User: The target is an HTH crp-type domain-containing protein from Pseudomonas sp. FW305-BF6, possibly just one domain of it.

Target sequence: METRVLTMLRQLATAYGTETKKGVTITIPFTHQELAYVIGSSRVSVSYVMNDLCEKGIIEKQKGRYTILRSS

Starting antibody Fv: VH: EVQLVESGGGLVQPKGSLKLSCAASGFTFSDYSMNWVRQAPGKGLEWVARIKRKKVGYATYYADSVKDRFTISRDDSQSMLYLQMNNLKTEDTAMYYCVRTRLLSSSGSSSGNREYWGQGTLVTVSA VL: DIQMTQSTSSLSASLGDRVTISCRASQDINYVLNWYQQKPDGTVKVLIYYSYYLASGVPSRFSGSGSGTDYSLTISNLEQEDIATYFCQQQDDYPYTFGGGTKLEIK

Folding the sequences together gives this model.
Amino acid sequence: METRVLTMLRQLATAYGTETKKGVTITIPFTHQELAYVIGSSRVSVSYVMNDLCEKGIIEKQKGRYTILRSS
Amino acid sequence: EVQLVESGGGLVQPKGSLKLSCAASGFTFSDYSMNWVRQAPGKGLEWVARIKRKKVGYATYYADSVKDRFTISRDDSQSMLYLQMNNLKTEDTAMYYCVRTRLLSSSGSSSGNREYWGQGTLVTVSA
Amino acid sequence: DIQMTQSTSSLSASLGDRVTISCRASQDINYVLNWYQQKPDGTVKVLIYYSYYLASGVPSRFSGSGSGTDYSLTISNLEQEDIATYFCQQQDDYPYTFGGGTKLEIK
């Protein structure tokens, strides 16, 4: 699950990403339901994984946009 | 047992400065993100700031009302969380709570799933 | 910023009752909502995280539910120790924000 979510986020970052000091910000909004449809999973499961990724410091959400954070 | 003990509150004049401390014990401090939350007298709770772990570069986040005036920091070797408050305003008068986040599911740990709050330290900003 | 609204500021109920406290977000918060209990002496603890997970050591008479913008905390078999103010908080998007609180009294 986490791998499929990360793969999708990286694809979005490739298509719609902007480099920032913190990492790559995905410039379009999207919902967890939309991710769930693409991945073939439930919204509850996708939301759990997205929150887990935020707590791990792999991504962050601020003002409606997700950033894939640069490691270290 | 997890304990968070805030200190450093007191009476200060507007435009003054104050540094709050939170002494942590009973857990591996470096594994957790930490927050400050405040409550003005007779009002609700307000999130103030967050600092994440070393692994993510001690990333910091602030409420707009305190950004550029307050600085959250931590010393993992002493298990201490700090809040440096500059250019204080009467609106900053509140009880300030030290808060440890929970860890999401991880292997091995027994008590990491819970958020913990200290008892608070009172800051009064009065002309 | 995401505004959190608890439309009921105070609530009276009897011992043994089931009470429900509501929280509404100004936008979808993807289940990333906590419930907190603040006792009259000011002590605060988390009851529910991520909308519906019971925090460790919290009695099973507490439960959470909801999705999207609408969330609820339910307390069954109300006990004297449940006299407190209850806050919701979203942690989906910075800055994190709390609801205004619902004060629960036992009549």

Where is the site?

Reply: It spans target helix residues H32 and R43 to K56, then G57 and the stretch from E60 to G64. Binder residues carry HC (heavy chain) or LC (light chain), numbered sequentially along each. All structures and binding changes here are computed predictions, not observations. Each variant is compared with the template, the best design so far.

User: How do HC K52M, HC G57N and LC Y52R affect complex formation?

Reply: It is predicted to be strongly disfavoured. HC K52, in CDR-H2, hydrogen-bonds to the target's C54 backbone, which methionine's side chain cannot do; the other positions have no steady contact. The variant has no reliable pose, leaving the cause open.

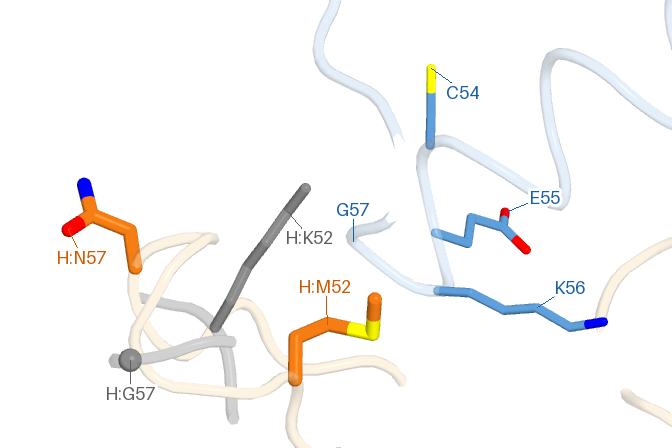
HC K52M and G57N near target C54, E55, K56 and G57, with old side chains gray, new ones orange and target residues blue. In every panel, a dashed line is a polar contact in that particular model; the text goes by what most predictions agree on, which may be fewer bonds.

User: Do HC K52M, G57N and G112E give the target a stronger partner?

Reply: Yes, a much stronger one is predicted, and it becomes the template. HC M52 only grazes the target, but HC N57 hydrogen-bonds to target R70's backbone and rests against S72. The HC K54 and T60 backbones gain bonds to target S72 and K22, while HC E112 makes no steady contact. This added anchoring plausibly helps, though no substitution is isolated.

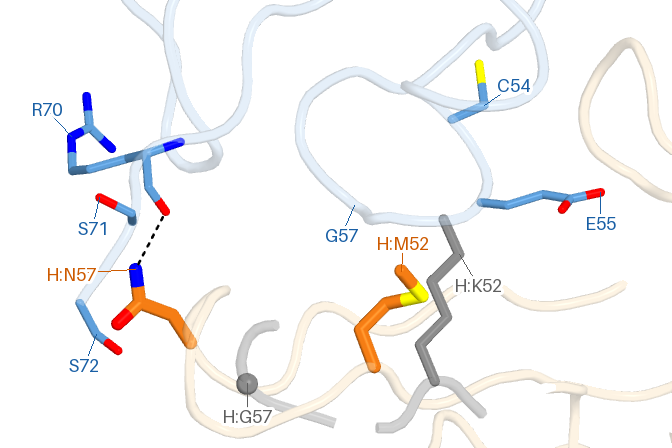
HC G57N and K52M near target C54, E55, R70 and S72.

User: Is HC L104N with LC N30D and Y31I better, worse or the same?

Reply: Far worse in the prediction, with no dependable pose. HC L104 lies against target E55 and K56, LC Y31 covers target V44 and S47, and LC N30 touches target H32 and hydrogen-bonds to R43. Losing the leucine and the aromatic ring may sacrifice packing.

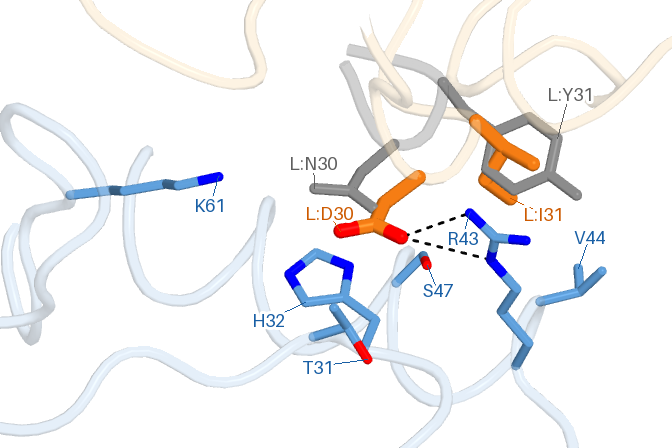
LC N30D and Y31I near target H32, R43, V44 and S47.

User: What do HC N57K and R102W do to complex formation?

Reply: It is computed to be heavily disfavoured. HC K57 still touches target S72 but lacks asparagine's bond to R70. In CDR-H3, uncharged tryptophan forfeits HC R102's salt bridge with target E55. HC R50 picks up that bridge, apparently without compensating.

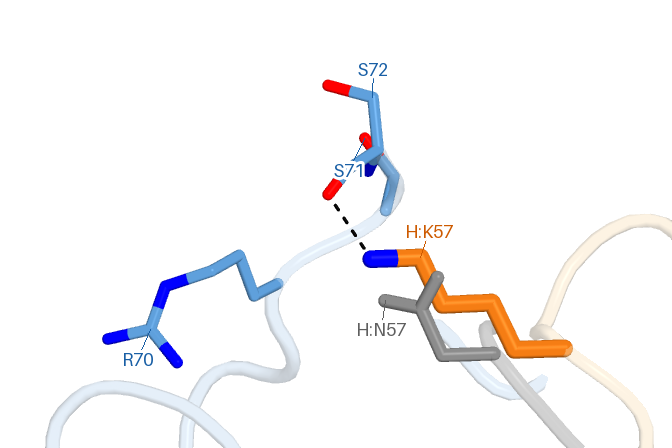
HC N57K near target R70, S71 and S72.

User: Do LC N30D and V32T make a stronger partner?

Reply: No, a much weaker one is expected, and its placement is uncertain. Threonine adds polarity where LC V32 meets target N51. Aspartate might seem suited to target R43, but LC D28 already pairs with it. Both variants containing LC N30D fare badly, perhaps from crowded negative charge, though neither tests it alone.

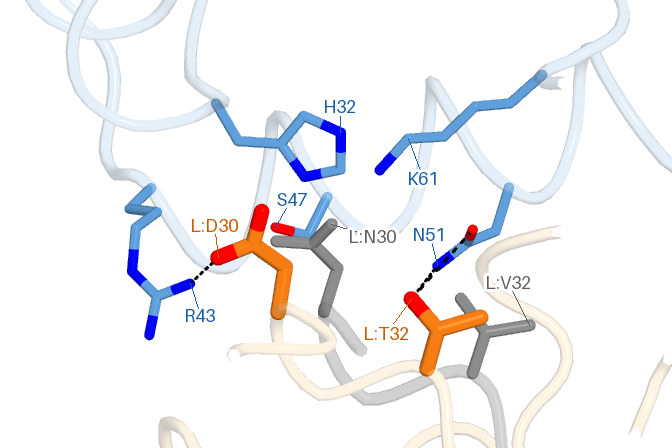
LC N30D and V32T near target H32, R43 and N51.

User: How does HC V56I with LC D92S compare?

Reply: It is predicted to bind far worse, without a settled pose. Isoleucine adds bulk where HC V56 sits against target G57, and serine cannot keep LC D92's salt bridge with target K61. Either could be responsible.

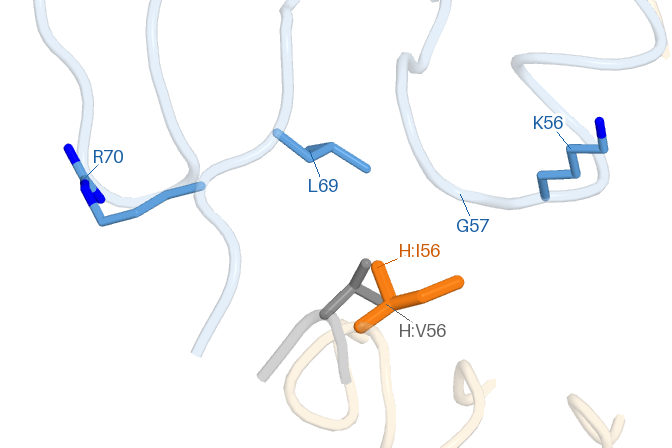
HC V56I near target K56, G57, L69 and R70.

User: Predict the effect of HC D31S and LC V32I on complex formation.

Reply: It is predicted to be favoured, making this the template. LC I32 keeps valine's contact with target N51, and its extra carbon may fill the space better. HC position 31 has no steady contact either way. Some packing on target E55 and K63 disappears, so the contacts do not fully explain the gain.

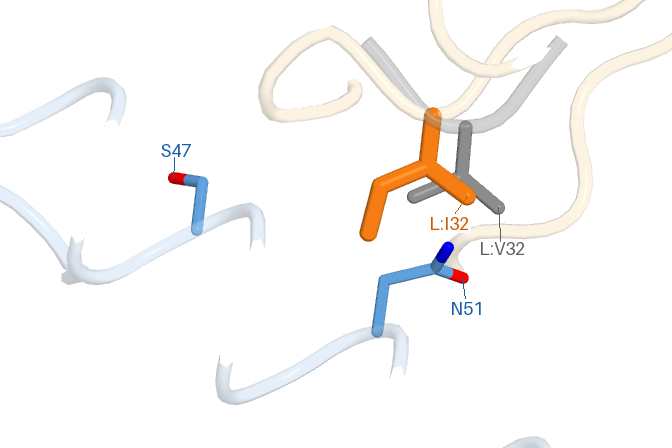
LC V32I near target S47 and N51.

User: Would LC Y50T and S51A yield a stronger partner?

Reply: No, a weaker one is predicted. In CDR-L2, LC Y50 lies on target S47 and Y48 and hydrogen-bonds to the V44 and Y48 backbones. Threonine keeps the packing but loses both bonds, presumably for lack of reach. LC position 51 has no steady contact before or after.

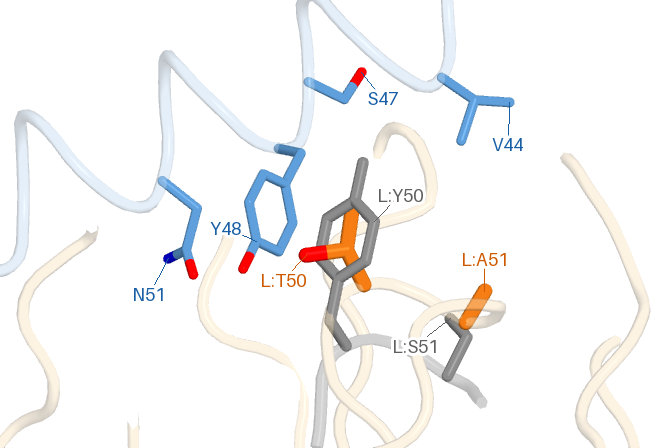
LC Y50T and S51A near target V44, S47, Y48 and N51.

User: Is HC R53Y with LC Y52R better, worse or the same?

Reply: Better, by prediction, and it becomes the template. HC Y53 keeps arginine's hydrogen bond to target K56's backbone, and shedding positive charge beside a lysine may help. LC R52 gives up tyrosine's faint contact with target V44. Elsewhere, salt bridges form from HC D64 to target K63 and HC R102 to target E55. LC Y52R also appeared in the first variant, so its effect may depend on context.

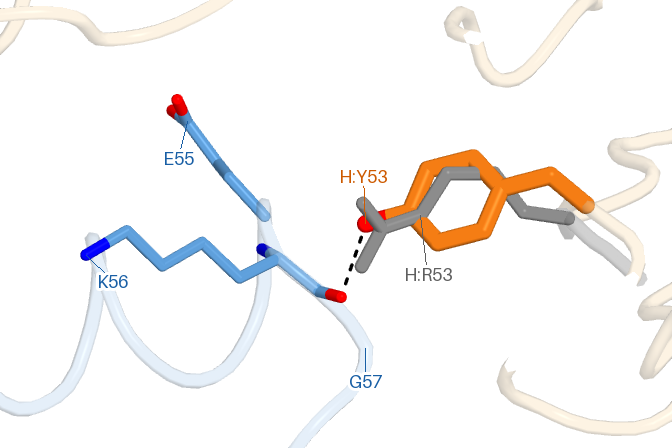
HC R53Y near target E55, K56 and G57.

User: How does complex formation respond to HC Y53R, HC V56A and LC Y50T?

Reply: It is modelled as strongly disfavoured. HC R53 retains the bond to target K56, and HC A56 still meets target G57, but LC T50 keeps only its packing on target Y48. The pose shifts, and CDR-H2 loses hydrogen bonds to target R70 and S72, suggesting a looser hold by both chains.

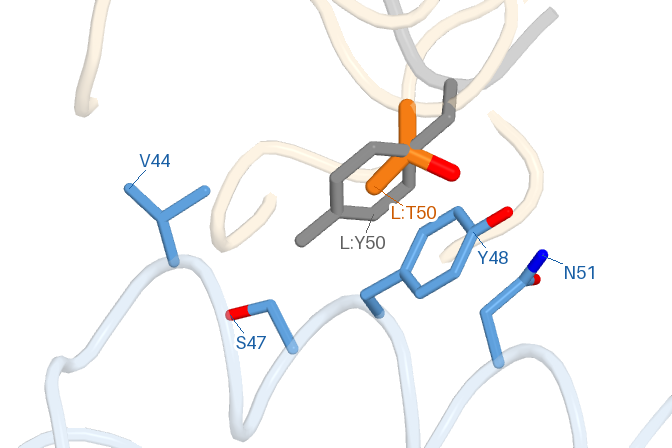
LC Y50T near target V44, S47, Y48 and N51.

User: Do HC V56A and S110A give a stronger partner?

Reply: No, the prediction is a weaker one. The smaller HC A56 only brushes target K56 and G57, and the HC K55 and T60 backbones lose bonds to target S72 and K22. HC position 110 has no steady contact in either form. Valine may help seat CDR-H2.

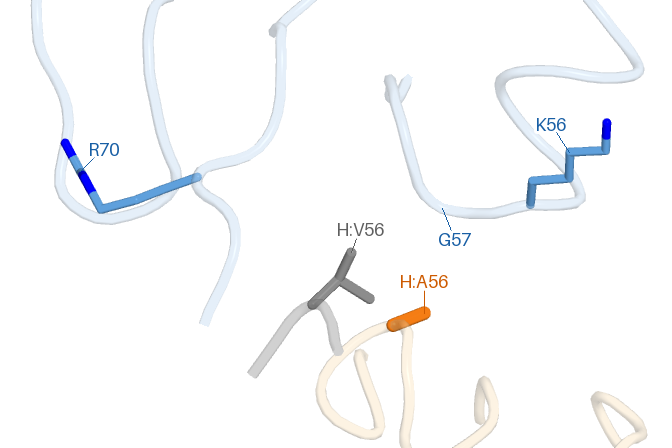
HC V56A near target K56, G57 and R70.

User: Where does HC V56A with LC Y50T stand?

Reply: Its predicted binding is far worse. HC A56 scarcely reaches target G57, and LC T50 loses tyrosine's backbone bonds and its contact with target S47. Each appeared separately in a variant with a more moderate loss, so their costs may accumulate.

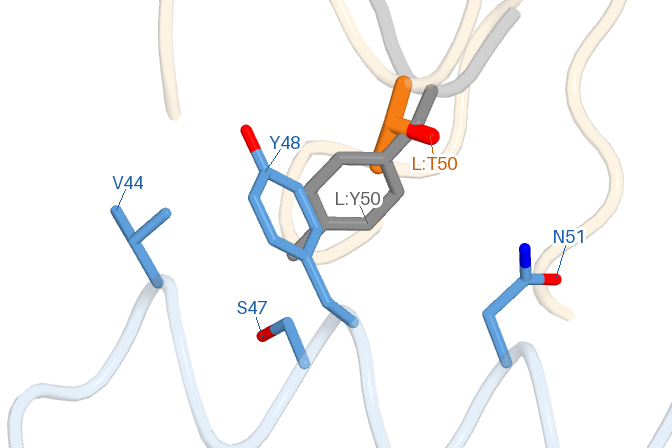
LC Y50T near target V44, S47, Y48 and N51.

User: What do HC Y53R and LC I29V mean for complex formation?

Reply: It is expected to be disfavoured. The bond to target K56 survives, and LC position 29 has no steady contact either way, but HC D64's salt bridge and LC D93's packing with target K63 are lost. This fits a preference for tyrosine at HC 53 without proving it.

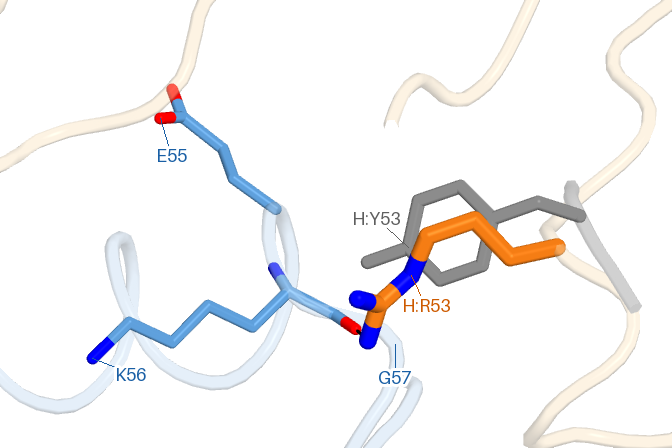
HC Y53R near target E55, K56 and G57.

User: Are HC Y53E, K55Y and N57Y the makings of a stronger partner?

Reply: No, a far weaker one is predicted, with no trustworthy pose. Glutamate lacks the hydroxyl that HC Y53 can donate to target K56's backbone. The new rings may crowd the region where HC K55's backbone bonds to target S72 and HC N57 to target R70.

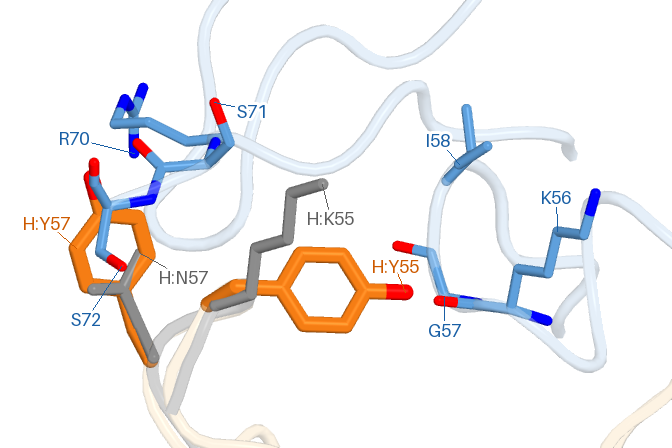
HC K55Y and N57Y, overlaid on the template's pose, near target K56, G57, R70 and S72.

User: Is LC D92W with Y94F better, worse or the same?

Reply: Far worse, as computed, and the pose is unresolved. In CDR-L3, tryptophan removes the charge that pairs with target K61. LC Y94 rests on target Q62 and bonds backbone to backbone with K61, both of which phenylalanine could in principle preserve. The lost salt bridge is the likelier cause.

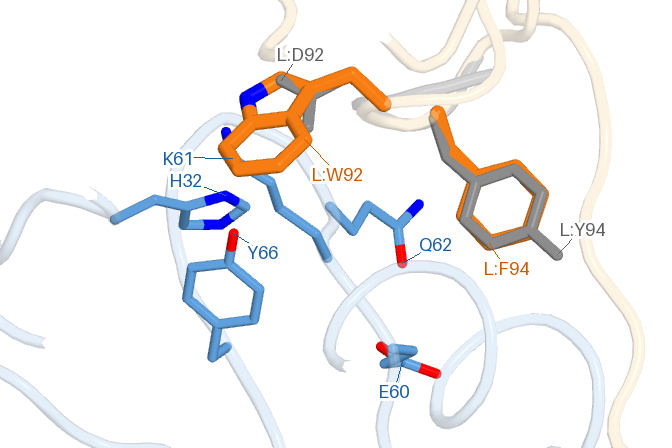
LC D92W and Y94F, overlaid on the template's pose, near target E60, K61 and Q62.

User: Which design is best overall?

Reply: The one carrying HC D31S, K52M, R53Y, G57N and G112E with LC V32I and Y52R. It is predicted to bind far better than the start, with a confidently modelled interface.

Final sequence: VH: EVQLVESGGGLVQPKGSLKLSCAASGFTFSSYSMNWVRQAPGKGLEWVARIMYKKVNYATYYADSVKDRFTISRDDSQSMLYLQMNNLKTEDTAMYYCVRTRLLSSSGSSSENREYWGQGTLVTVSA VL: DIQMTQSTSSLSASLGDRVTISCRASQDINYILNWYQQKPDGTVKVLIYYSRYLASGVPSRFSGSGSGTDYSLTISNLEQEDIATYFCQQQDDYPYTFGGGTKLEIK

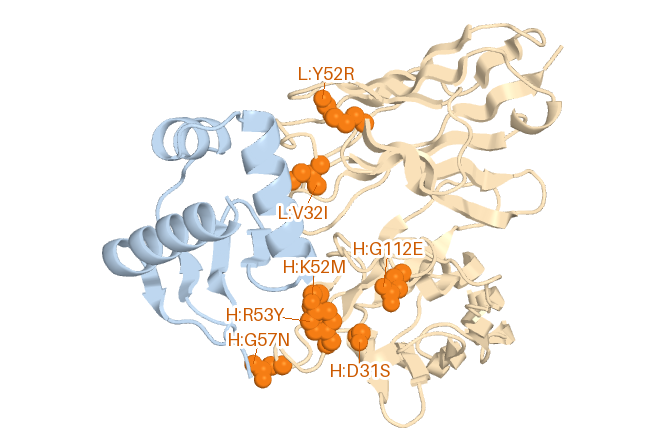
The final complex, target pale blue and binder pale orange, with side chains that differ from the start as orange spheres.

User: What does this target want from a binder?

Reply: The predictions favour acidic LC D28, LC D92 and HC D64 opposite target R43, K61 and K63, and basic HC R102 opposite target E55. Along the target helix, they favour aromatic LC Y31 and Y50 and aliphatic LC I32 and HC L104. In CDR-H2, they favour hydrogen-bond donors HC Y53 and N57 for the target's K56 and R70 backbones, with medium-sized HC V56 against target G57.

They argue against shrinking LC Y50 or HC V56, replacing HC N57 with larger residues, adding an acid at LC 30, or removing the charge at LC D92 or HC R102. Since substitutions come in groups, each preference remains an inference.